User: How does this starting minibinder sit on its target, an archaeal nucleotidyltransferase domain-containing protein?

Target: MQIIRDTVINEARKEGVKVKDIILFGSRARGDYKEDSDWDLLIVVGSSPDRESVRRLQYRIYRALSRNRIYCDIIVVSEEYYVKYKNIVGTIAYYAHQEGKRVE

Starting design: GEEIFRNQIYIYPDGKLVTVLIKAKSINPPPRSETTKLTGFLSDKEILELGKIVKEYQGKITEKKLEEFKKIIIEKFGLEQVN

The two are predicted to dock like this:
């Protein structure tokens, strides 16, 4: 958990992005779903970076974690996005909110 | 008897563009799985409506209900299957 937090904070800082929350969840944690990814990492950021900045940050975090043999799907969303969708059933933010663990 | 699926549905909004991922795994032998990916342009109100429908079709459902769900959301929201 500490390695995940440190990595995310470091990579976000390099992109000038402030991290508001880091939520670890996985399709396995939802019971019978077991196919594509064991873990998903939702990263809530304090600004609304453009799409290219989001993709770049997601890629950088993925690569940095994989160097430590941690393999997660990386999803970066704005705080506005998270607040908007966390209570809408079926969204990725909803599953992170309902089933996720904050990485502290 | 009719085939039973464990169905998991994901909604991925990105602005007005919305992707819906339907992952269904048969619990009947022999095991099989299918993934259906749909896209469309949905308003905030339509995303909320979609979520309410998704809630009704999560989990264990029959093949008939799975196909019904796909038909409903394609027709109601103008979604298009991609792959």
């Amino acid at each position: 958990m500490q390695i995940i937090r440190d990595t995310v904070i470091n990579e976000a800082r390099k992109e000038g992005v402030k991290v508001k929350d880091i939520i670890l969840f996985g399709s396995r944690a939802r019971g019978d779903y077991k196919e594509d990814s064991d873990w998903d990492l939702l990263i809530v950021v304090g600004s609304s970076p453009d799409r290219e900045s989001v993709r770049r940050l997601q890629y950088r975090i993925y690569r940095a974690l994989s160097r430590n043999r941690i393999y997660c799907d990386i999803i970066v969303v704005s705080e506005e996005y998270y607040v908007k969708y966390k209570n809408i059933v079926g969204t990725i933010a909803y599953y992170a909110h309902q089933e996720g663990k904050r990485v502290e | 008897g009719e085939e039973i699926f464990r169905n998991q549905i994901y909604i991925y909004p990105d602005g007005k563009l919305v992707t819906v991922l339907i992952k269904a795994k048969s619990i009947n032998p022999p095991p099989r799985s299918e993934t259906t990916k749909l896209t469309g342009f949905l308003s905030d109100k339509e995303i909320l409506e979609l979520g309410k429908i998704v809630k009704e079709y999560q989990g264990k459902i029959t093949e008939k209900k799975l196909e019904e769900f796909k038909k409903i959301i394609i027709e109601k929201f103008g979604l298009e299957q991609v792959n």

Reply: It rests mainly on its first strand. Binder Gln8 and the backbone of Ile9 hydrogen-bond to target Tyr95, while binder Tyr10 and Tyr12 lie against target Ile92. Binder Ile11 pairs backbone to backbone with target Gly90, binder Pro13 meets target Tyr81, Tyr85 and Thr91, and binder Asp14 forms a salt bridge with target Arg51.

From the binder's first helix and the following loop, Asp44, Ile47, Lys55 and Gln58 reach target Lys84, Ile88, Val89 and Tyr95, respectively. All structures and outcomes here are computed predictions, plausible but unconfirmed by measurement.

User: What does P13E do in the first round?

Reply: It is predicted to be severely damaging, so the start remains the working design. Binder Pro13 nestles against target Tyr85 and Thr91, with its backbone hydrogen-bonded to target Tyr81. With glutamate, the binder has no reliable placement. A flexible, charged side chain probably suits this aromatic patch poorly.

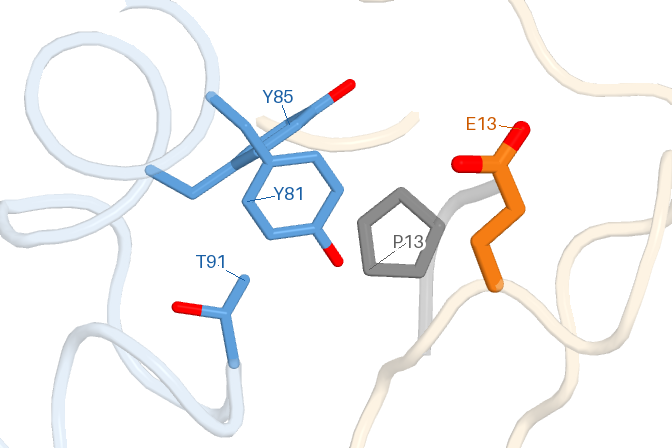
P13E beside target Tyr81, Tyr85 and Thr91, with the old side chain in gray, the new one in orange and target residues in blue. Only one of the repeated predictions is pictured each time, with dashes for its possible hydrogen bonds; the text counts only contacts that most of the models share.

User: What about E34L?

Reply: It outperforms the start in silico and becomes the working design. Neither glutamate nor leucine makes lasting contact with the target from this spot on the binder's third strand, so contacts don't explain the gain. Leucine may help the binder's own fold.

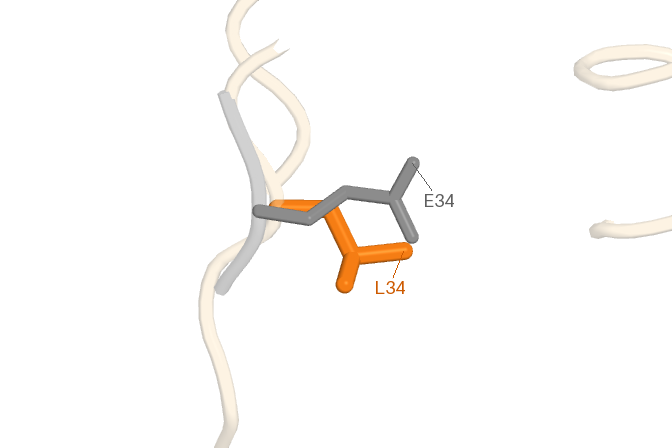
E34L, with no target residue near enough to draw.

User: And D14G?

Reply: Predicted affinity falls sharply, and the mutation is dropped. Binder Asp14 pairs with target Arg51, whereas the glycine variant has no dependable bound arrangement. Losing the charge and loosening the backbone could both contribute.

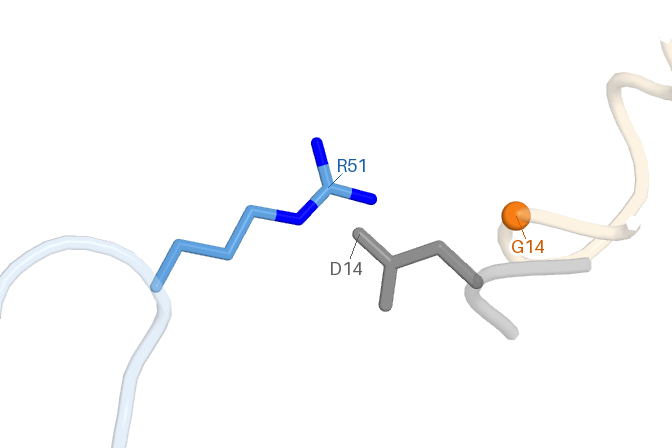
D14G beside target Arg51.

User: How do I11V and P13E fare together?

Reply: The pair underperforms badly in silico and is set aside. Binder Ile11 lies against target Gly90 and Thr91 and shares backbone hydrogen bonds with target Gly90 and Ile92, close to the proline's aromatic patch. The variant cannot be placed with confidence. P13E is very damaging alone, so valine's effect is unknown.

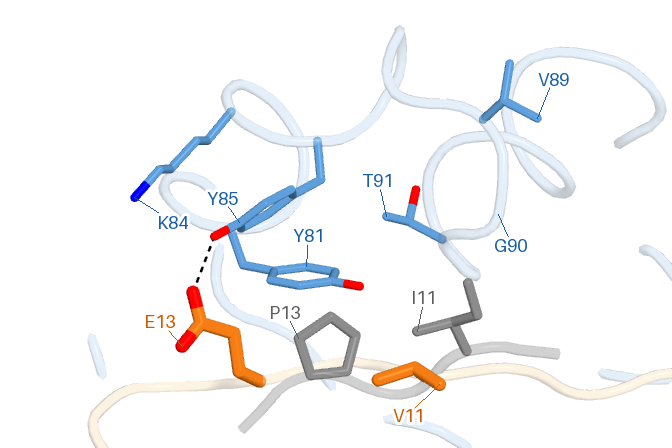
I11V and P13E near target Tyr81, Tyr85, Gly90 and Thr91.

User: What happens with P13W?

Reply: The predicted effect is strongly negative, so proline stays. Its fit against target Tyr85 and Thr91 gives way to an uncertain pose. Since uncharged tryptophan also fares poorly, the site probably depends on proline's compact shape or constrained backbone.

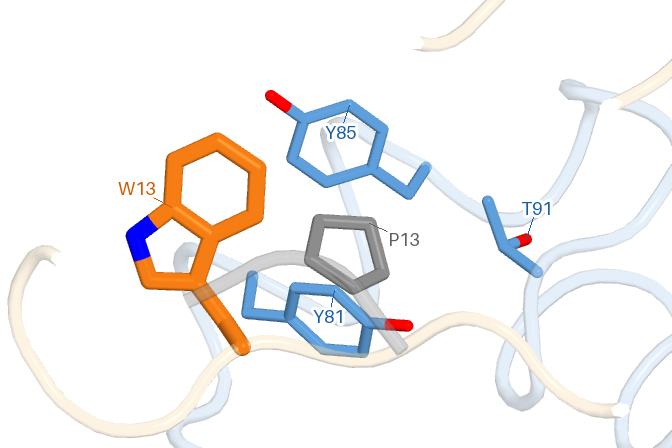
P13W beside target Tyr81, Tyr85 and Thr91.

User: What does E3R change?

Reply: It is predicted to be harmless but brings no gain, and the working design is unchanged. This binder loop position has no stable contact with the target with either charge, which may be why the reversal matters so little.

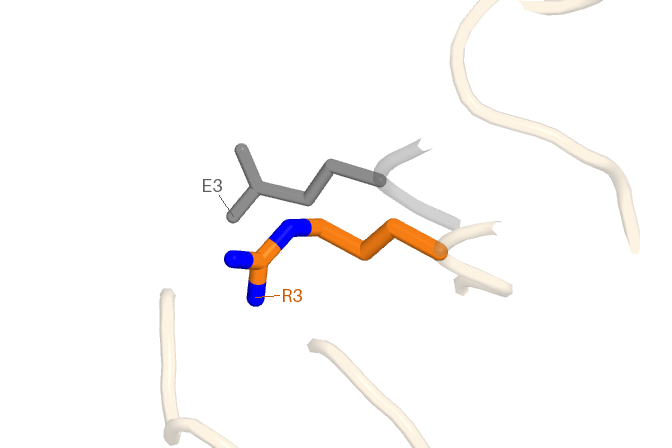
E3R, with no target residue within drawing range.

User: How about G51A with Q58N?

Reply: Together they are predicted to be very harmful, and neither is kept. Binder Gly51 grazes target Val89, and binder Gln58 hydrogen-bonds to target Tyr95. The variant finds no convincing position on the target. Alanine might crowd the helix's approach, or the shorter asparagine might fall short of its partner, but this round cannot separate the two.

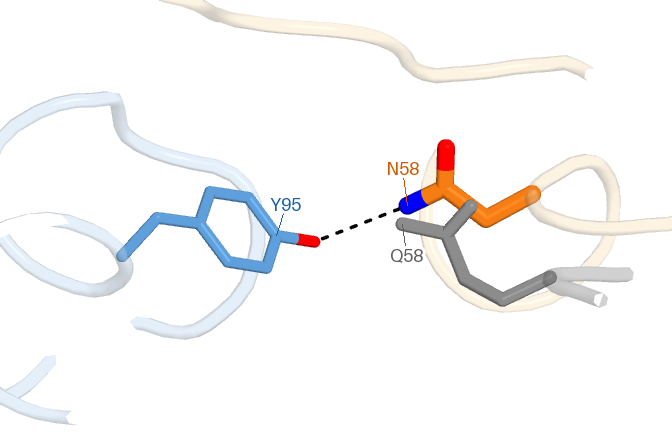
Q58N beside target Tyr95.

User: And D44E with Q58E?

Reply: Predicted affinity holds about level, so the working design stays. Binder Glu44 preserves the salt bridge to target Lys84, and binder Glu58 the hydrogen bond to target Tyr95. Elsewhere, a few contacts appear, including binder Lys23 with target Asp40, while binder Ile9 loses its bond to target Tyr95. The glutamates seem to do the same jobs as the residues they replace.

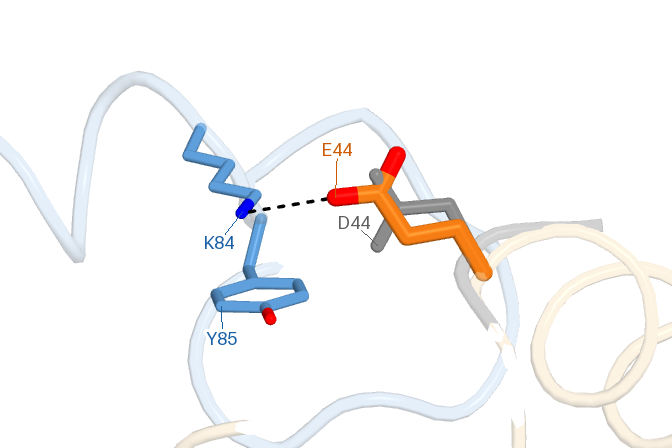
D44E near target Lys84 and Tyr85.

User: What comes of G51I?

Reply: It underperforms by a wide margin in silico, and glycine is retained. Where glycine only skims target Val89, isoleucine brushes target Ile88, Val89 and Thr91. Binder Ile11 loses its packing against target Thr91, and binder Pro13 its hydrogen bond to target Tyr81. Added bulk on the helix seems to disturb the strand's seating, and new salt bridges from binder Lys23 do not compensate.

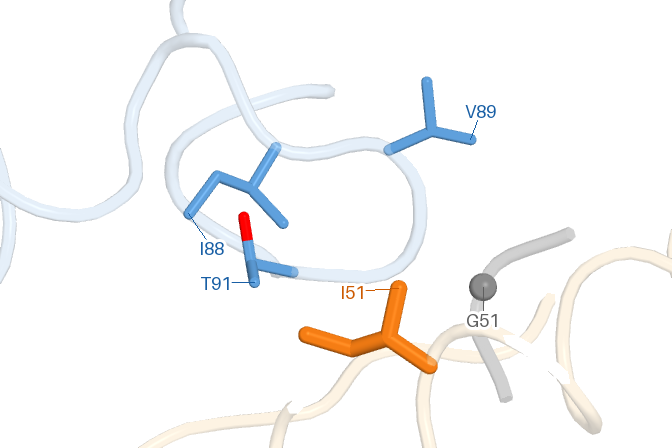
G51I beside target Ile88, Val89 and Thr91.

User: What is the effect of I47Y?

Reply: Predicted affinity drops steeply, so the mutation is discarded. Binder Ile47 makes only light contact with target Ile88, yet tyrosine leaves the complex poorly defined. The larger ring may not fit between the binder helix and the target loop.

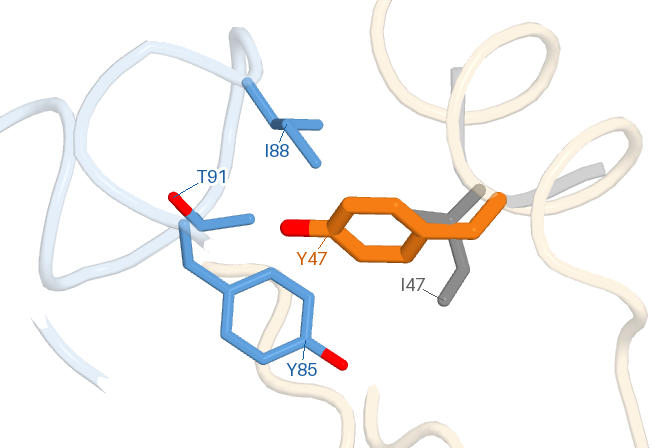
I47Y near target Tyr85, Ile88 and Thr91.

User: How does the round with Q8Y and I11W go?

Reply: The combination is predicted to be highly damaging and is not carried forward. Binder Gln8 just reaches target Arg30, while binder Ile11 lies closely along target Gly90 and Thr91. No trustworthy pose remains with both aromatics. Tryptophan could obstruct the backbone pairing, though neither mutation is examined alone.

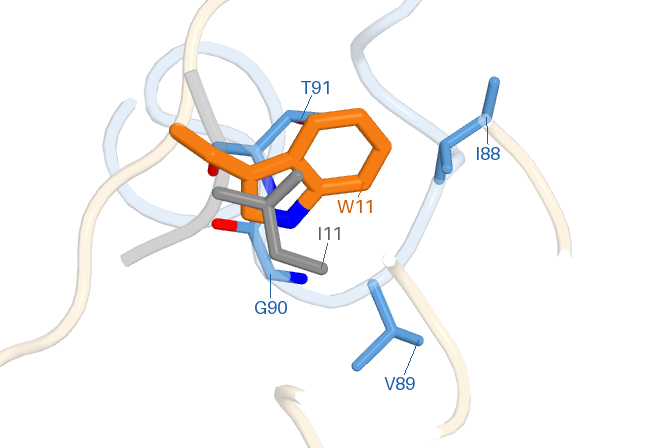
I11W beside target Ile88, Val89, Gly90 and Thr91.

User: And Q8D?

Reply: Predicted affinity rises, and Q8D joins E34L in the working design. A glancing contact with target Arg30 becomes a salt bridge, and that charge match probably drives the gain. Binder Tyr12 also picks up target Tyr81, and binder Lys23 pairs with target Asp38 and Asp40, although binder Ile9 gives up its bond to target Tyr95.

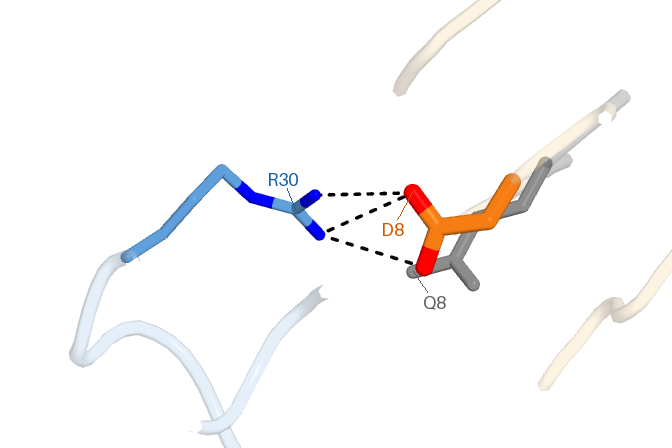
Q8D beside target Arg30.

User: What does Y10H do?

Reply: Its predicted effect is heavily negative, so tyrosine stays. Binder Tyr10 sits against target Phe25, Ile92 and Tyr95, and histidine keeps only the latter two. Binder Tyr12 also loses target Ile75 and Tyr81, and binder Lys23 loses target Asp40. A smaller, more polar ring apparently covers this hydrophobic surface less well.

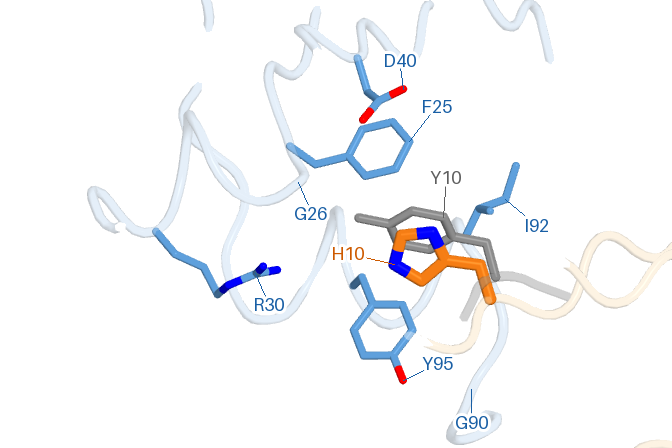
Y10H among target residues including Phe25, Ile92 and Tyr95.

User: What about I11P combined with K23M?

Reply: This variant greatly underperforms in silico and is rejected. Binder Ile11 normally bonds to the backbone of target Gly90 and Ile92, and binder Lys23 pairs with target Asp38, Asp40 and Asp73. After the mutations, the binder's placement is uncertain. Proline lacks the backbone NH used in such pairing and methionine lacks the charge, so either could be responsible.

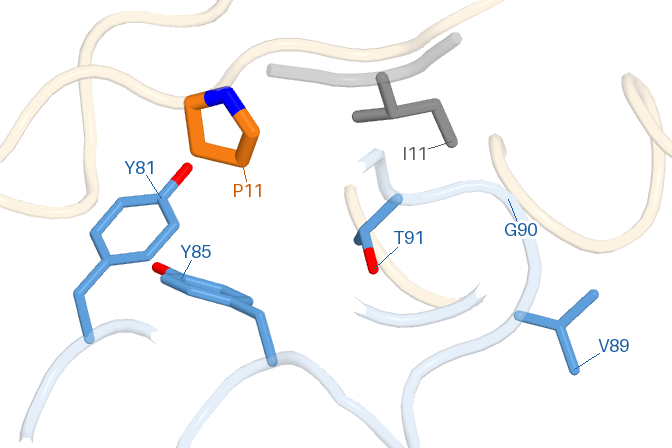
I11P near target Val89, Gly90 and Thr91.

User: How does D14N compare?

Reply: It is predicted to be harmful, and aspartate is kept. Binder Asp14 both rests against target Arg51 and forms a salt bridge with it, whereas asparagine holds no persistent contact. The two are similar in size, so this result, alongside D14G, suggests that the negative charge matters.

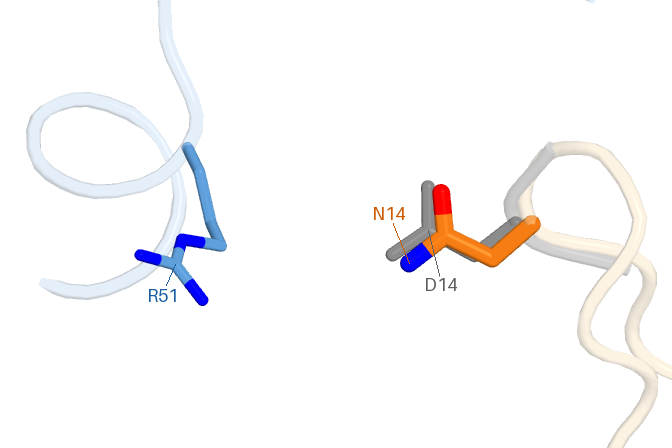
D14N beside target Arg51.

User: And P13L?

Reply: Predicted affinity falls a long way, leaving the working design as it is. Proline's contacts with target Tyr81 and Tyr85 give way to no clear binding mode. Charged, aromatic and aliphatic replacements all fare badly, which again points to proline's particular geometry.

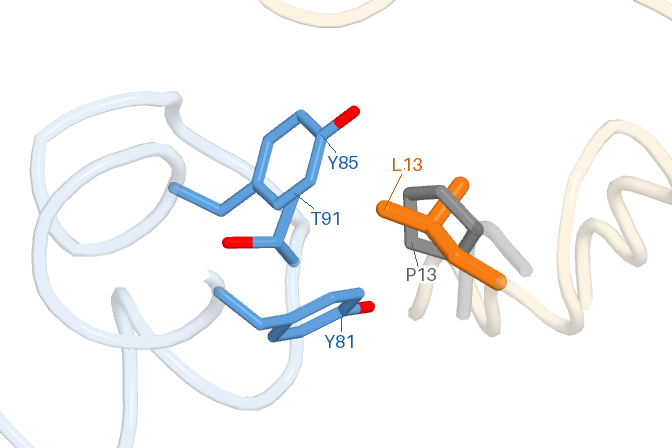
P13L beside target Tyr81, Tyr85 and Thr91.

User: What follows from T35K with K55E?

Reply: The pair is predicted to be advantageous, and both enter the working design. Binder Thr35 has no regular partner, but lysine there forms salt bridges with target Asp38 and Asp73. Binder Glu55 leans on target Val89 as the lysine before it does. Two salt bridges lapse, from binder Lys23 to target Asp38 and from binder Asp44 to target Lys84. Extra positive charge at the acidic patch is a plausible cause of the gain, but neither mutation is isolated.

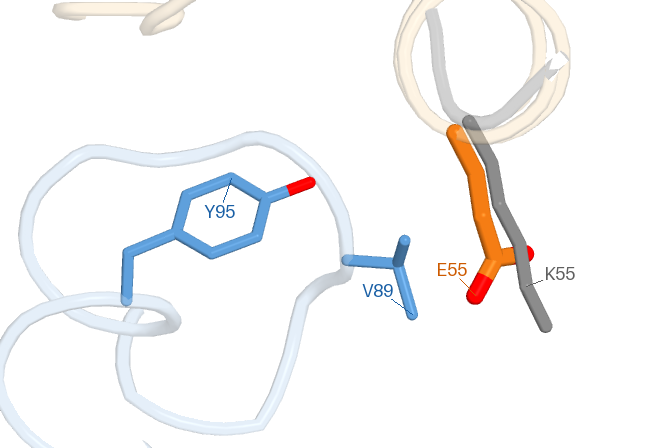
K55E near target Val89 and Tyr95.

User: How do Y10N and D44A do?

Reply: They are predicted to be seriously damaging, and both are left out. Binder Asn10 retains target Ile92 but loses target Phe25 and Tyr95, and binder Ala44 loses a faint contact with target Lys84. Given Y10H, the missing tyrosine ring is the likelier cause, though D44A may contribute.

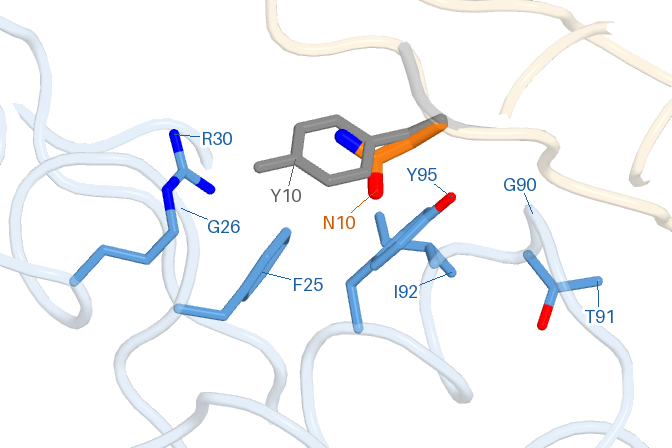
Y10N among target residues including Phe25, Ile92 and Tyr95.

User: What about R6Q?

Reply: It is predicted to be tolerated, with no real change, and is not adopted. Binder Arg6 grazes target Asp32, and glutamine makes similarly faint contact with target Arg30 and Asp32. The position seems peripheral.

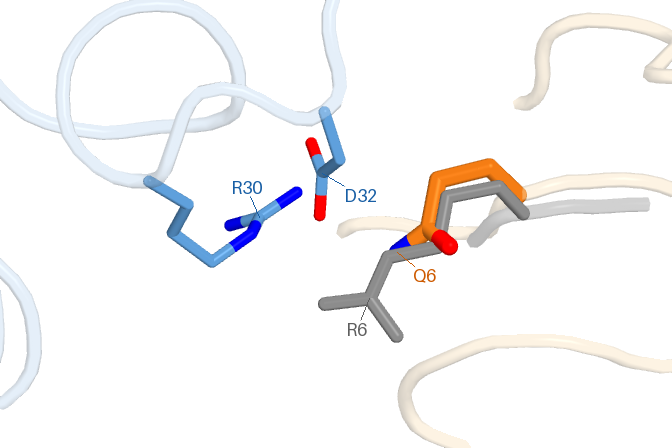
R6Q near target Arg30 and Asp32.

User: Which design is best overall?

Reply: The one carrying Q8D, E34L, T35K and K55E. It far outperforms the start in silico, and its interface is modelled with confidence.

Final design: GEEIFRNDIYIYPDGKLVTVLIKAKSINPPPRSLKTKLTGFLSDKEILELGKIVEEYQGKITEKKLEEFKKIIIEKFGLEQVN

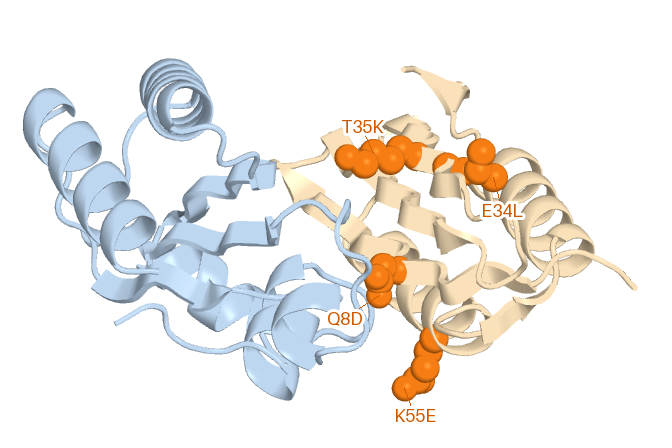
The whole final complex, with the target in pale blue, the binder in pale orange and side chains that differ from the start as orange spheres.

User: What does this target want from a binder?

Reply: The predictions favor a strand fitted closely along target Gly90 to Ile92, with binder Ile11 supplying backbone hydrogen bonds. Aromatic rings flank it: binder Tyr10 covers target Phe25, Ile92 and Tyr95, and binder Tyr12, which no round varies, covers target Ile75, Tyr81 and Ile92. Binder position 13 favors proline against target Tyr81 and Tyr85.

Around that core, they favor complementary charges: aspartates at binder positions 8 and 14 for target Arg30 and Arg51, and lysines at binder positions 23 and 35 for the patch of target Asp38, Asp40 and Asp73. Binder Val54 and Glu55 rest on target Gly90 and Val89, and either glutamine or glutamate at binder position 58 can hydrogen-bond to target Tyr95.

They disfavor replacing binder Pro13, shrinking binder Tyr10, neutralizing binder Asp14, or adding bulk at binder positions 47 and 51. Proline or tryptophan at binder position 11 also looks risky, though that evidence comes only from paired mutations.